# A nanobody against Bacillus sigma-35: side chains at the interface

The site on the Bacillus RNA polymerase sigma-35 factor mixes greasy side chains with charged ones, across helices and a loop. A binder must cover the nonpolar surface while leaving the charges with either water or a partner.

Target sequence: MAIDYVSPTLNQYKALIRKEANLYGDIRIAAVCGDYMKARDLKQEKKLMEVRIRIIEAAFVLKNKNKKEKTTA

Starting nanobody (VHH): QVQLVETGGGLVQPGGSLRLSCTASGFTFSVYFMNWVRQAPGKGLEWLSLIFLGGIATSYADSVKGRFTISRDNAKNTLYLQMNSLQPDDTAVYFCARGTDPDRLKDIDVFDHWGQGTQVTVSS

This is the structural model for those sequences.
Amino acid sequence: MAIDYVSPTLNQYKALIRKEANLYGDIRIAAVCGDYMKARDLKQEKKLMEVRIRIIEAAFVLKNKNKKEKTTA
Amino acid sequence: QVQLVETGGGLVQPGGSLRLSCTASGFTFSVYFMNWVRQAPGKGLEWLSLIFLGGIATSYADSVKGRFTISRDNAKNTLYLQMNSLQPDDTAVYFCARGTDPDRLKDIDVFDHWGQGTQVTVSS
Repeated sequence: MAIDYVSPTLNQYKALIRKEANLYGDIRIAAVCGDYMKARDLKQEKKLMEVRIRIIEAAFVLKNKNKKEKTTA
Repeated sequence: QVQLVETGGGLVQPGGSLRLSCTASGFTFSVYFMNWVRQAPGKGLEWLSLIFLGGIATSYADSVKGRFTISRDNAKNTLYLQMNSLQPDDTAVYFCARGTDPDRLKDIDVFDHWGQGTQVTVSS
């Protein structure tokens, strides 16, 4: 999924959140099954996803701040 | 059925602390903005705080900034409000509310689902 981190859409944001939730589930399954190498690899992927989420959230905060200030002013 | 249930309200002395919880069911909690709103006796609704889907980005009304902390646990479908340094003016019914519009994040008129509220009373 190609994401425009400068102007992300809500659907792109929700998709990333859902993907992180799926990774959380996959990590739990791998751990229960004793596949700790897979669980470690998935944890690393989840950390990268968390960074992408933080960037998107910052973009939405900035967009909302600019829109609110314009409307109020 | 979408449900939001607030708990943790009660009577507390001035300067005290209280932690509210809001348990969500019937929807995918993690993909919604979540808000706390309060209504003091005889007054209108006052937006207090919001938290983004990922639980990192937050915003606060000036009246509670520095005293209240919003958080969420997406694995437990639960929203929290830690309230410190409570004063009598904080006496109100506290609601959690689900936000849906990323362009109107603090607009209580567009929150589509609300809990029943939990009473917080700050009295000496």

All structures and changes in binding here come from computation, and none has been checked by experiment. Residues are numbered sequentially along each chain, not by an antibody scheme. Each design edits the baseline, meaning the best design so far, and is compared with it.

## Across the CDR loops

F33D replaces an aromatic ring in the binder's CDR1 with a short acid. The starting nanobody cannot be placed reliably on the target, so the partners of Phe33 are unknown. How does F33D alter the interaction?

Result: The predicted interaction is diminished, and Phe33 stays. This design also lacks a dependable pose. Losing nonpolar surface may be the cost, but no contact establishes that.

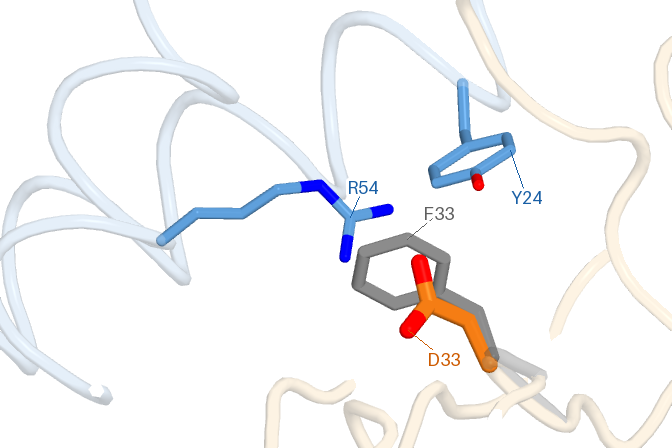
F33D near target Tyr24 and Arg54, with the old binder laid onto the new pose; the old side chain is gray, the new one orange and target residues blue. Here and below, any dashes link polar atoms that lie close in one sampled model; the text follows the consensus of the predictions, so the two can differ.

D103N turns the binder's Asp103, a CDR3 residue with no reliable contacts, into a neutral amide of similar shape. Is the interaction likely to be reinforced?

Result: No, it is likely left about as it is, and the baseline keeps Asp103. The placement remains uncertain, though the outcome suggests that this charge matters little here.

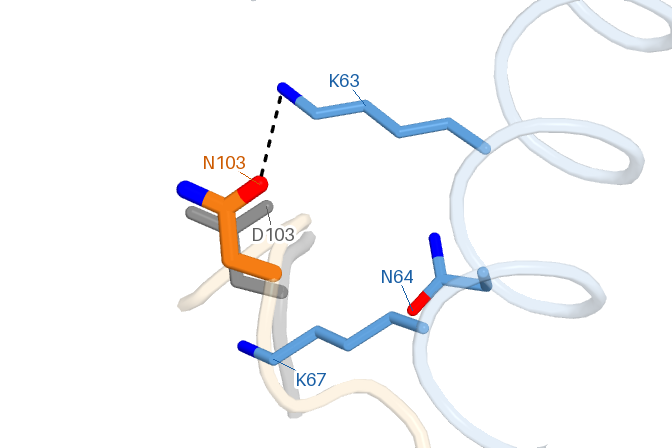
D103N beside target Lys63, Asn64 and Lys67.

P102V swaps the neighboring CDR3 proline, whose partners are also unsettled, for valine. If this were the only difference from the baseline, would binding remain the same?

Result: Yes, predicted binding is about the same, and the edit is not kept. Valine may be an adequate small nonpolar substitute, although there is no trustworthy pose to check.

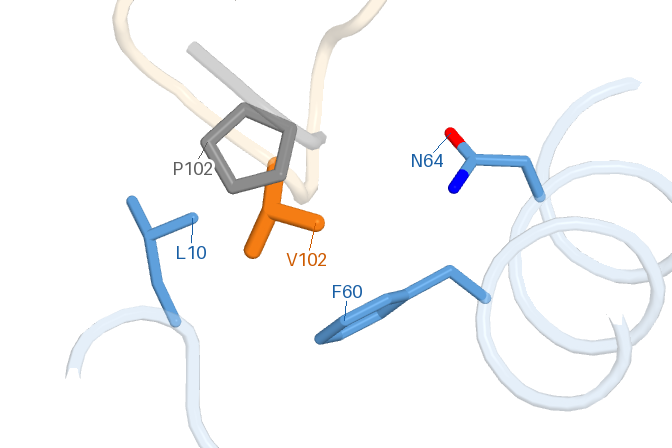
P102V with target Leu10, Phe60 and Asn64.

L105D puts a negative charge in place of the binder's Leu105, a hydrophobic CDR3 residue with undetermined contacts. Is that good or bad for binding?

Result: Bad, by prediction, so Leu105 remains. Aspartate is costlier to remove from water than leucine, but the model is too uncertain to show whether that is the cause.

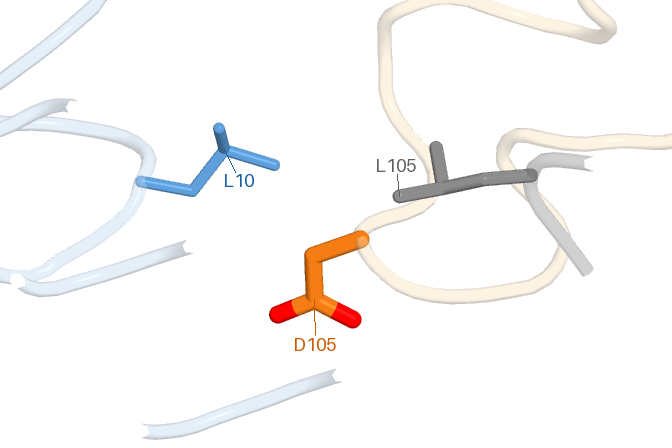
L105D near target Leu10, with the old binder laid onto the new pose.

L53Y gives CDR2 a larger, aromatic side chain in place of Leu53, whose position against the target is unresolved. Does it undermine what the baseline does well?

Result: Yes, it is predicted to undermine binding, and Leu53 is retained. The ring may fit less well than leucine, but neither design offers reliable contacts to explain the difference.

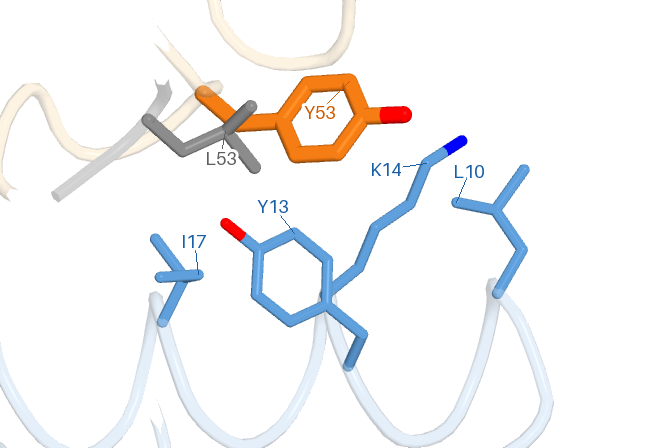
L53Y among target Leu10, Tyr13, Lys14 and Ile17.

## The base of CDR3

T100D exchanges the binder's neutral Thr100 for an acid. What the threonine touches cannot be stated with confidence. How does this edit alter the interaction?

Result: The computed interaction is enhanced, and T100D enters the baseline. The complex now has a credible pose, with Asp100 forming a salt bridge to target Lys14. Pairing with this positive charge on a helix plausibly helps locate the nanobody.

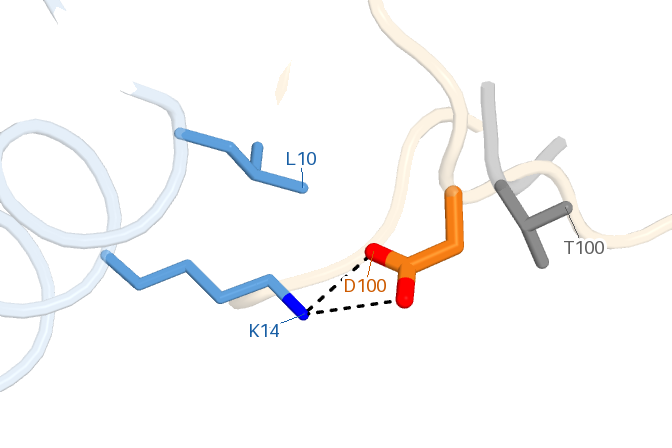
T100D beside target Leu10 and Lys14.

## CDR2 and the helical face

A57T adds a hydroxyl and a methyl group to the binder's Ala57, which only grazes target Glu57. Is the interaction likely to be reinforced?

Result: Yes, it is likely reinforced, and A57T is carried forward. Thr57 hydrogen bonds to target Glu57 and rests against it. Giving that acid a polar partner appears to outweigh the loss of a backbone hydrogen bond between binder Asp103 and target Lys67.

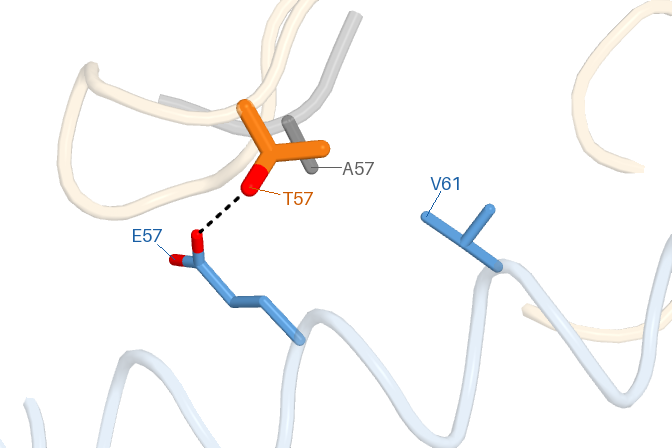
A57T with target Glu57 and Val61.

L53G removes the side chain of binder Leu53, which lies against target Tyr13, Lys14 and Ile17 while its backbone hydrogen bonds to Tyr13. With this difference alone, would binding remain the same?

Result: No, it is expected to decrease, and the baseline stands. Gly53 keeps the hydrogen bond but none of the packing, and binder Phe52 loses Tyr13. New contacts elsewhere, including binder Val31 with target Ile17 and binder Phe33 with target Phe60, apparently cannot replace leucine's coverage.

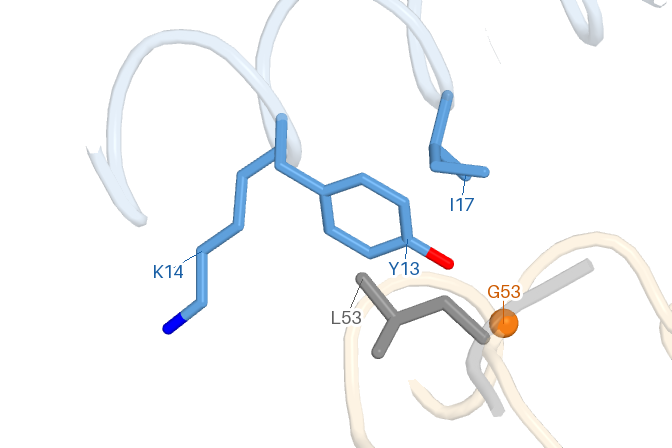
L53G facing target Tyr13, Lys14 and Ile17.

F52W enlarges the ring of binder Phe52, which nestles among target Tyr13, Glu57, Phe60 and Val61. Good or bad for binding?

Result: Bad, in the model, so Phe52 stays. Trp52 reaches the same residues, but binder Thr57 no longer packs against target Glu57. The larger ring may disturb its neighbor without gaining a partner of its own.

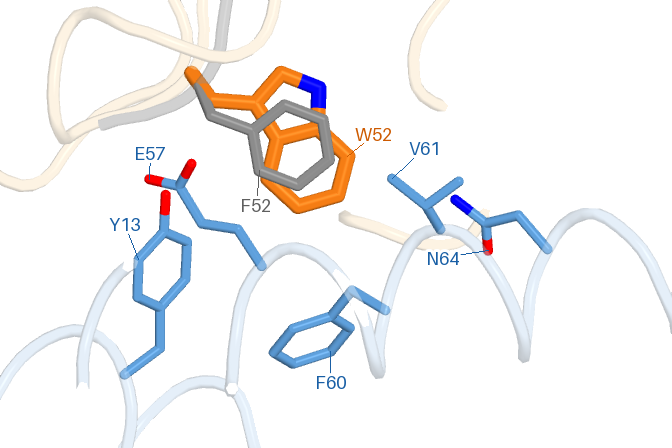
F52W among target Tyr13, Glu57, Phe60 and Val61.

G54S adds a small polar side chain at binder Gly54, which makes only glancing contact with target Tyr13, Ile17 and Glu57. Does this undermine the baseline?

Result: No, it builds on the baseline's predicted binding and is kept. Ser54 hydrogen bonds to target Glu57 through both backbone and side chain. As with Thr57, a compact hydroxyl donor seems well suited to this carboxylate.

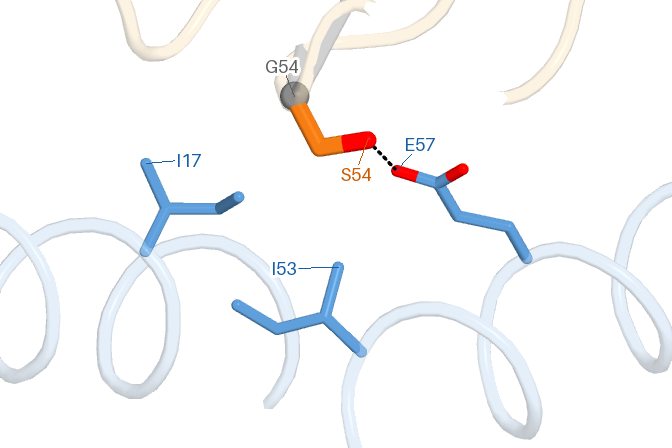
G54S near target Ile17, Ile53 and Glu57.

## CDR1 and CDR2 along the helices

S30G removes the side chain of binder Ser30, a CDR1 residue that just brushes target Ile17. How does that alter the interaction?

Result: The predicted interaction is essentially unaltered, and Ser30 remains. Gly30 has the same marginal contact, suggesting that the serine contributes little at this edge.

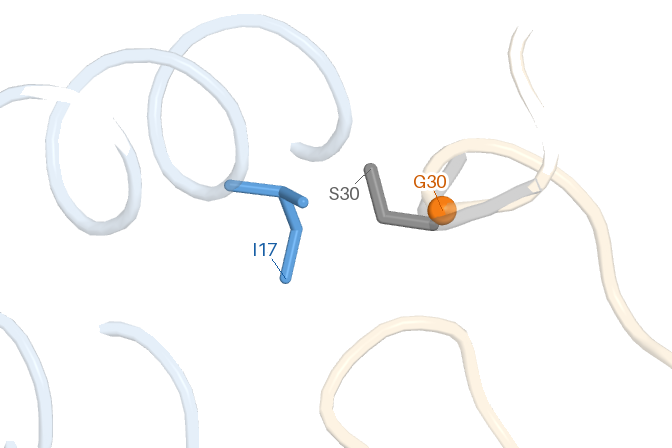
S30G beside target Ile17.

L53P puts a backbone-constraining ring into CDR2. The leucine it replaces covers target Tyr13, Lys14 and Ile17 and makes a backbone hydrogen bond to Tyr13. Is the interaction likely to be reinforced?

Result: No, it is likely undermined, and the edit is dropped. Pro53 still touches Tyr13 and Ile17 but loses Lys14 and the hydrogen bond, perhaps because proline has no backbone NH. Binder Phe33 and Phe52 also lose their packing against Tyr13, and gains at binder Val31 and Leu105 do not appear to compensate.

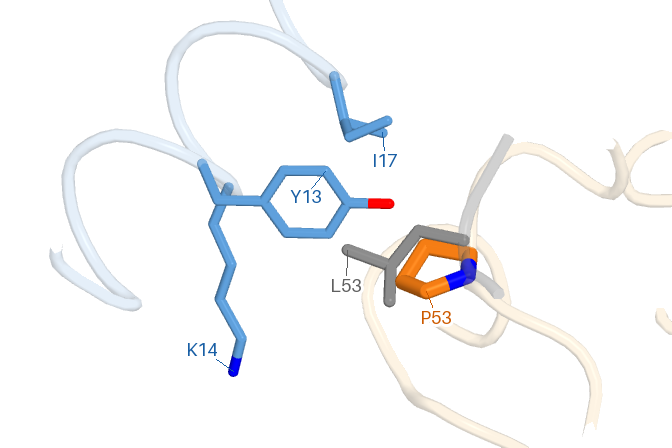
L53P with target Tyr13, Lys14 and Ile17.

F52V substitutes a small branched side chain for the binder ring that contacts target Tyr13, Glu57, Phe60 and Val61. If nothing else were edited, would binding remain the same?

Result: No, it is predicted to fall sharply, so Phe52 is retained. Val52 touches only Glu57, and the nanobody shifts on the target. Binder Thr57 gives up its hydrogen bond and packing with Glu57 and meets target Val61 instead. Although other contacts form, the shift suggests that phenylalanine anchors the surrounding arrangement.

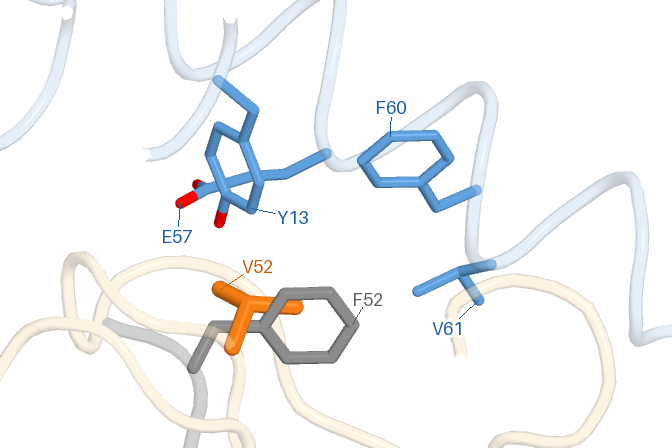
F52V facing target Tyr13, Glu57, Phe60 and Val61.

I56R places a long, positive side chain in CDR2, where binder Ile56 leans against target Arg54. Is this good or bad for binding?

Result: Good, according to the prediction, and I56R joins the baseline. Arg56 only skims target Glu50 and Glu57, so its direct contacts do not explain the gain, though longer-range attraction to these acids may help. Elsewhere, framework Leu45 gains a backbone hydrogen bond to target Thr72, and framework Trp47 meets target Glu69. Binder Arg104 also comes near target Lys70, a potentially repulsive pairing.

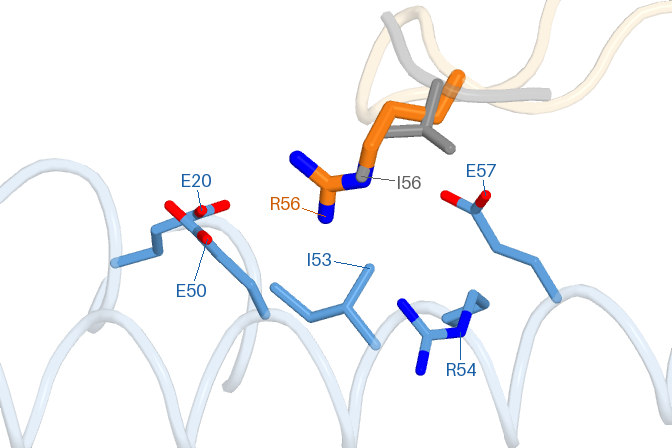
I56R with target Glu20, Glu50, Ile53, Arg54 and Glu57.

## CDR3 and the target's terminal loop

D103G strips the side chain from binder Asp103, which forms a salt bridge with target Lys63 and a backbone hydrogen bond to target Lys67. Does it undermine what the baseline does well?

Result: No, predicted binding keeps pace, though the edit is not adopted. Gly103 preserves the bond to Lys67 and loses the salt bridge. Binder Leu105 gains a backbone hydrogen bond to target Asn64, while binder Ser54 loses its backbone bond to target Glu57. Together with D103N, this suggests that the charge is dispensable.

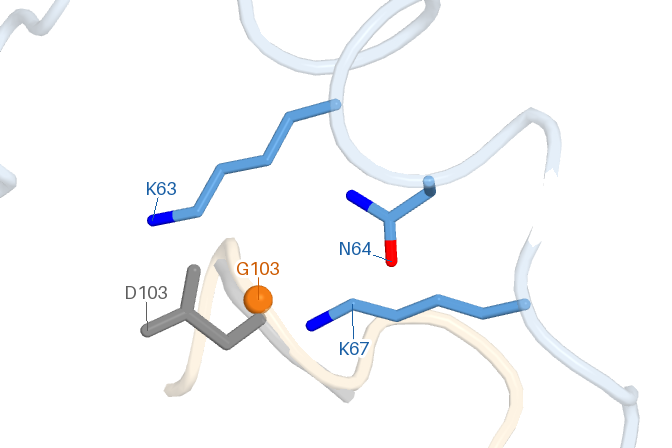
D103G beside target Lys63, Asn64 and Lys67.

## Around target Tyr13 and Lys14

Y32P replaces binder Tyr32, a CDR1 residue in faint contact with target Lys14, with proline. How does the edit alter the interaction?

Result: The modelled interaction is greatly diminished, and Tyr32 stays. Pro32 itself packs against target Leu10 and Lys14, but its neighbors change partners. Binder Val31 loses target Lys14 and Arg18, and binder Phe33 trades target Tyr13 for Leu10 and Phe60. Proline probably distorts the loop, or removes support that tyrosine gives it, so even a lightly touching position can matter.

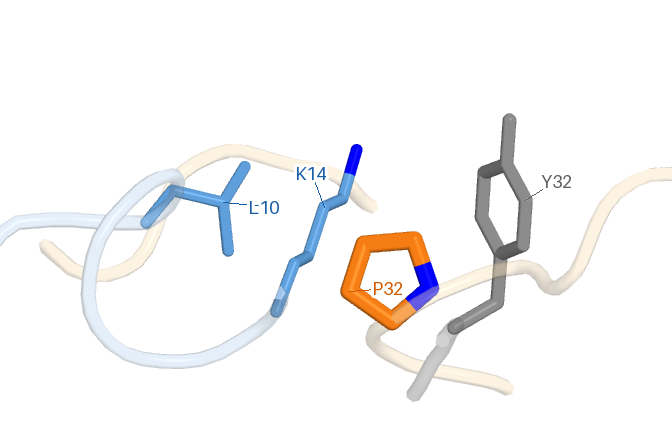
Y32P near target Leu10 and Lys14.

L53I moves the side-chain branch closer to the backbone at binder Leu53, which spans target Tyr13, Lys14 and Ile17 and hydrogen bonds to Tyr13. Is the interaction likely to be reinforced?

Result: No, it is likely weakened, and the baseline is unchanged. Ile53 touches the same residues but lacks the backbone hydrogen bond. Binder Phe52 loses Tyr13, Ser54 loses its backbone bond to target Glu57, and Val31 loses target Arg18, despite gains at binder Phe33 and Leu105. With tyrosine, glycine and proline also ranking below leucine, its particular shape seems to matter.

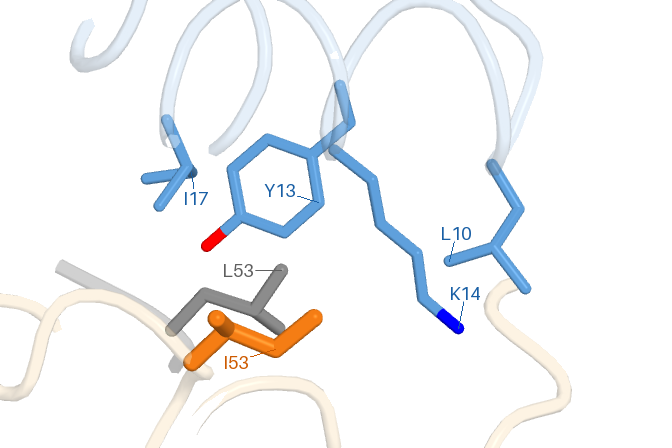
L53I among target Leu10, Tyr13, Lys14 and Ile17.

## The whole interface

The best design carries A57T+G54S+I56R+T100D. It ranks far above the start in predicted binding, and its interface is modelled with confidence.

Final sequence: QVQLVETGGGLVQPGGSLRLSCTASGFTFSVYFMNWVRQAPGKGLEWLSLIFLSGRTTSYADSVKGRFTISRDNAKNTLYLQMNSLQPDDTAVYFCARGDDPDRLKDIDVFDHWGQGTQVTVSS

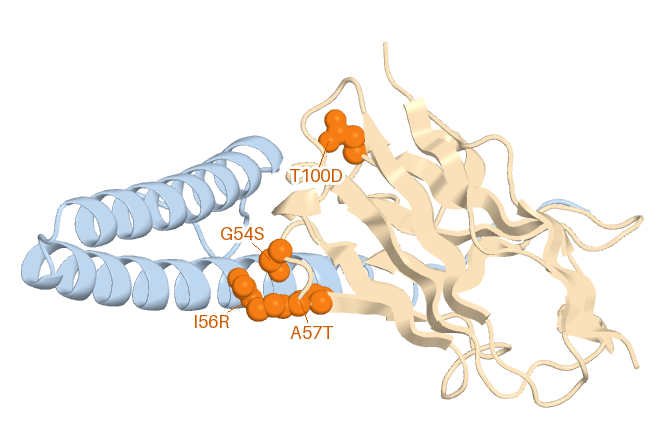
The final complex, with the target pale blue, the binder pale orange and the side chains that differ from the start as orange spheres.

What does this target want from a binder?

The predictions favor a closely fitted nonpolar center in CDR2. That means phenylalanine at binder position 52, against target Tyr13, Glu57, Phe60 and Val61, and leucine at 53, against Tyr13, Lys14 and Ile17.

Around that center, they favor partners for the target's charges: small hydroxyl side chains at binder positions 54 and 57 for target Glu57, and aspartate at 100 for target Lys14. Arginine is preferred to isoleucine at 56, for less certain reasons. Binder Lys106 through Asp109 and framework Leu45 and Trp47 contact the target's terminal loop, although no edit tests them.

Binder positions 30, 102 and 103 tolerate the edits tried, so a modelled salt bridge like that of Asp103 need not be important. The predictions argue against enlarging or shrinking Phe52, reshaping Leu53, putting proline at 32, or replacing the nonpolar residues at 33 and 105 with aspartate.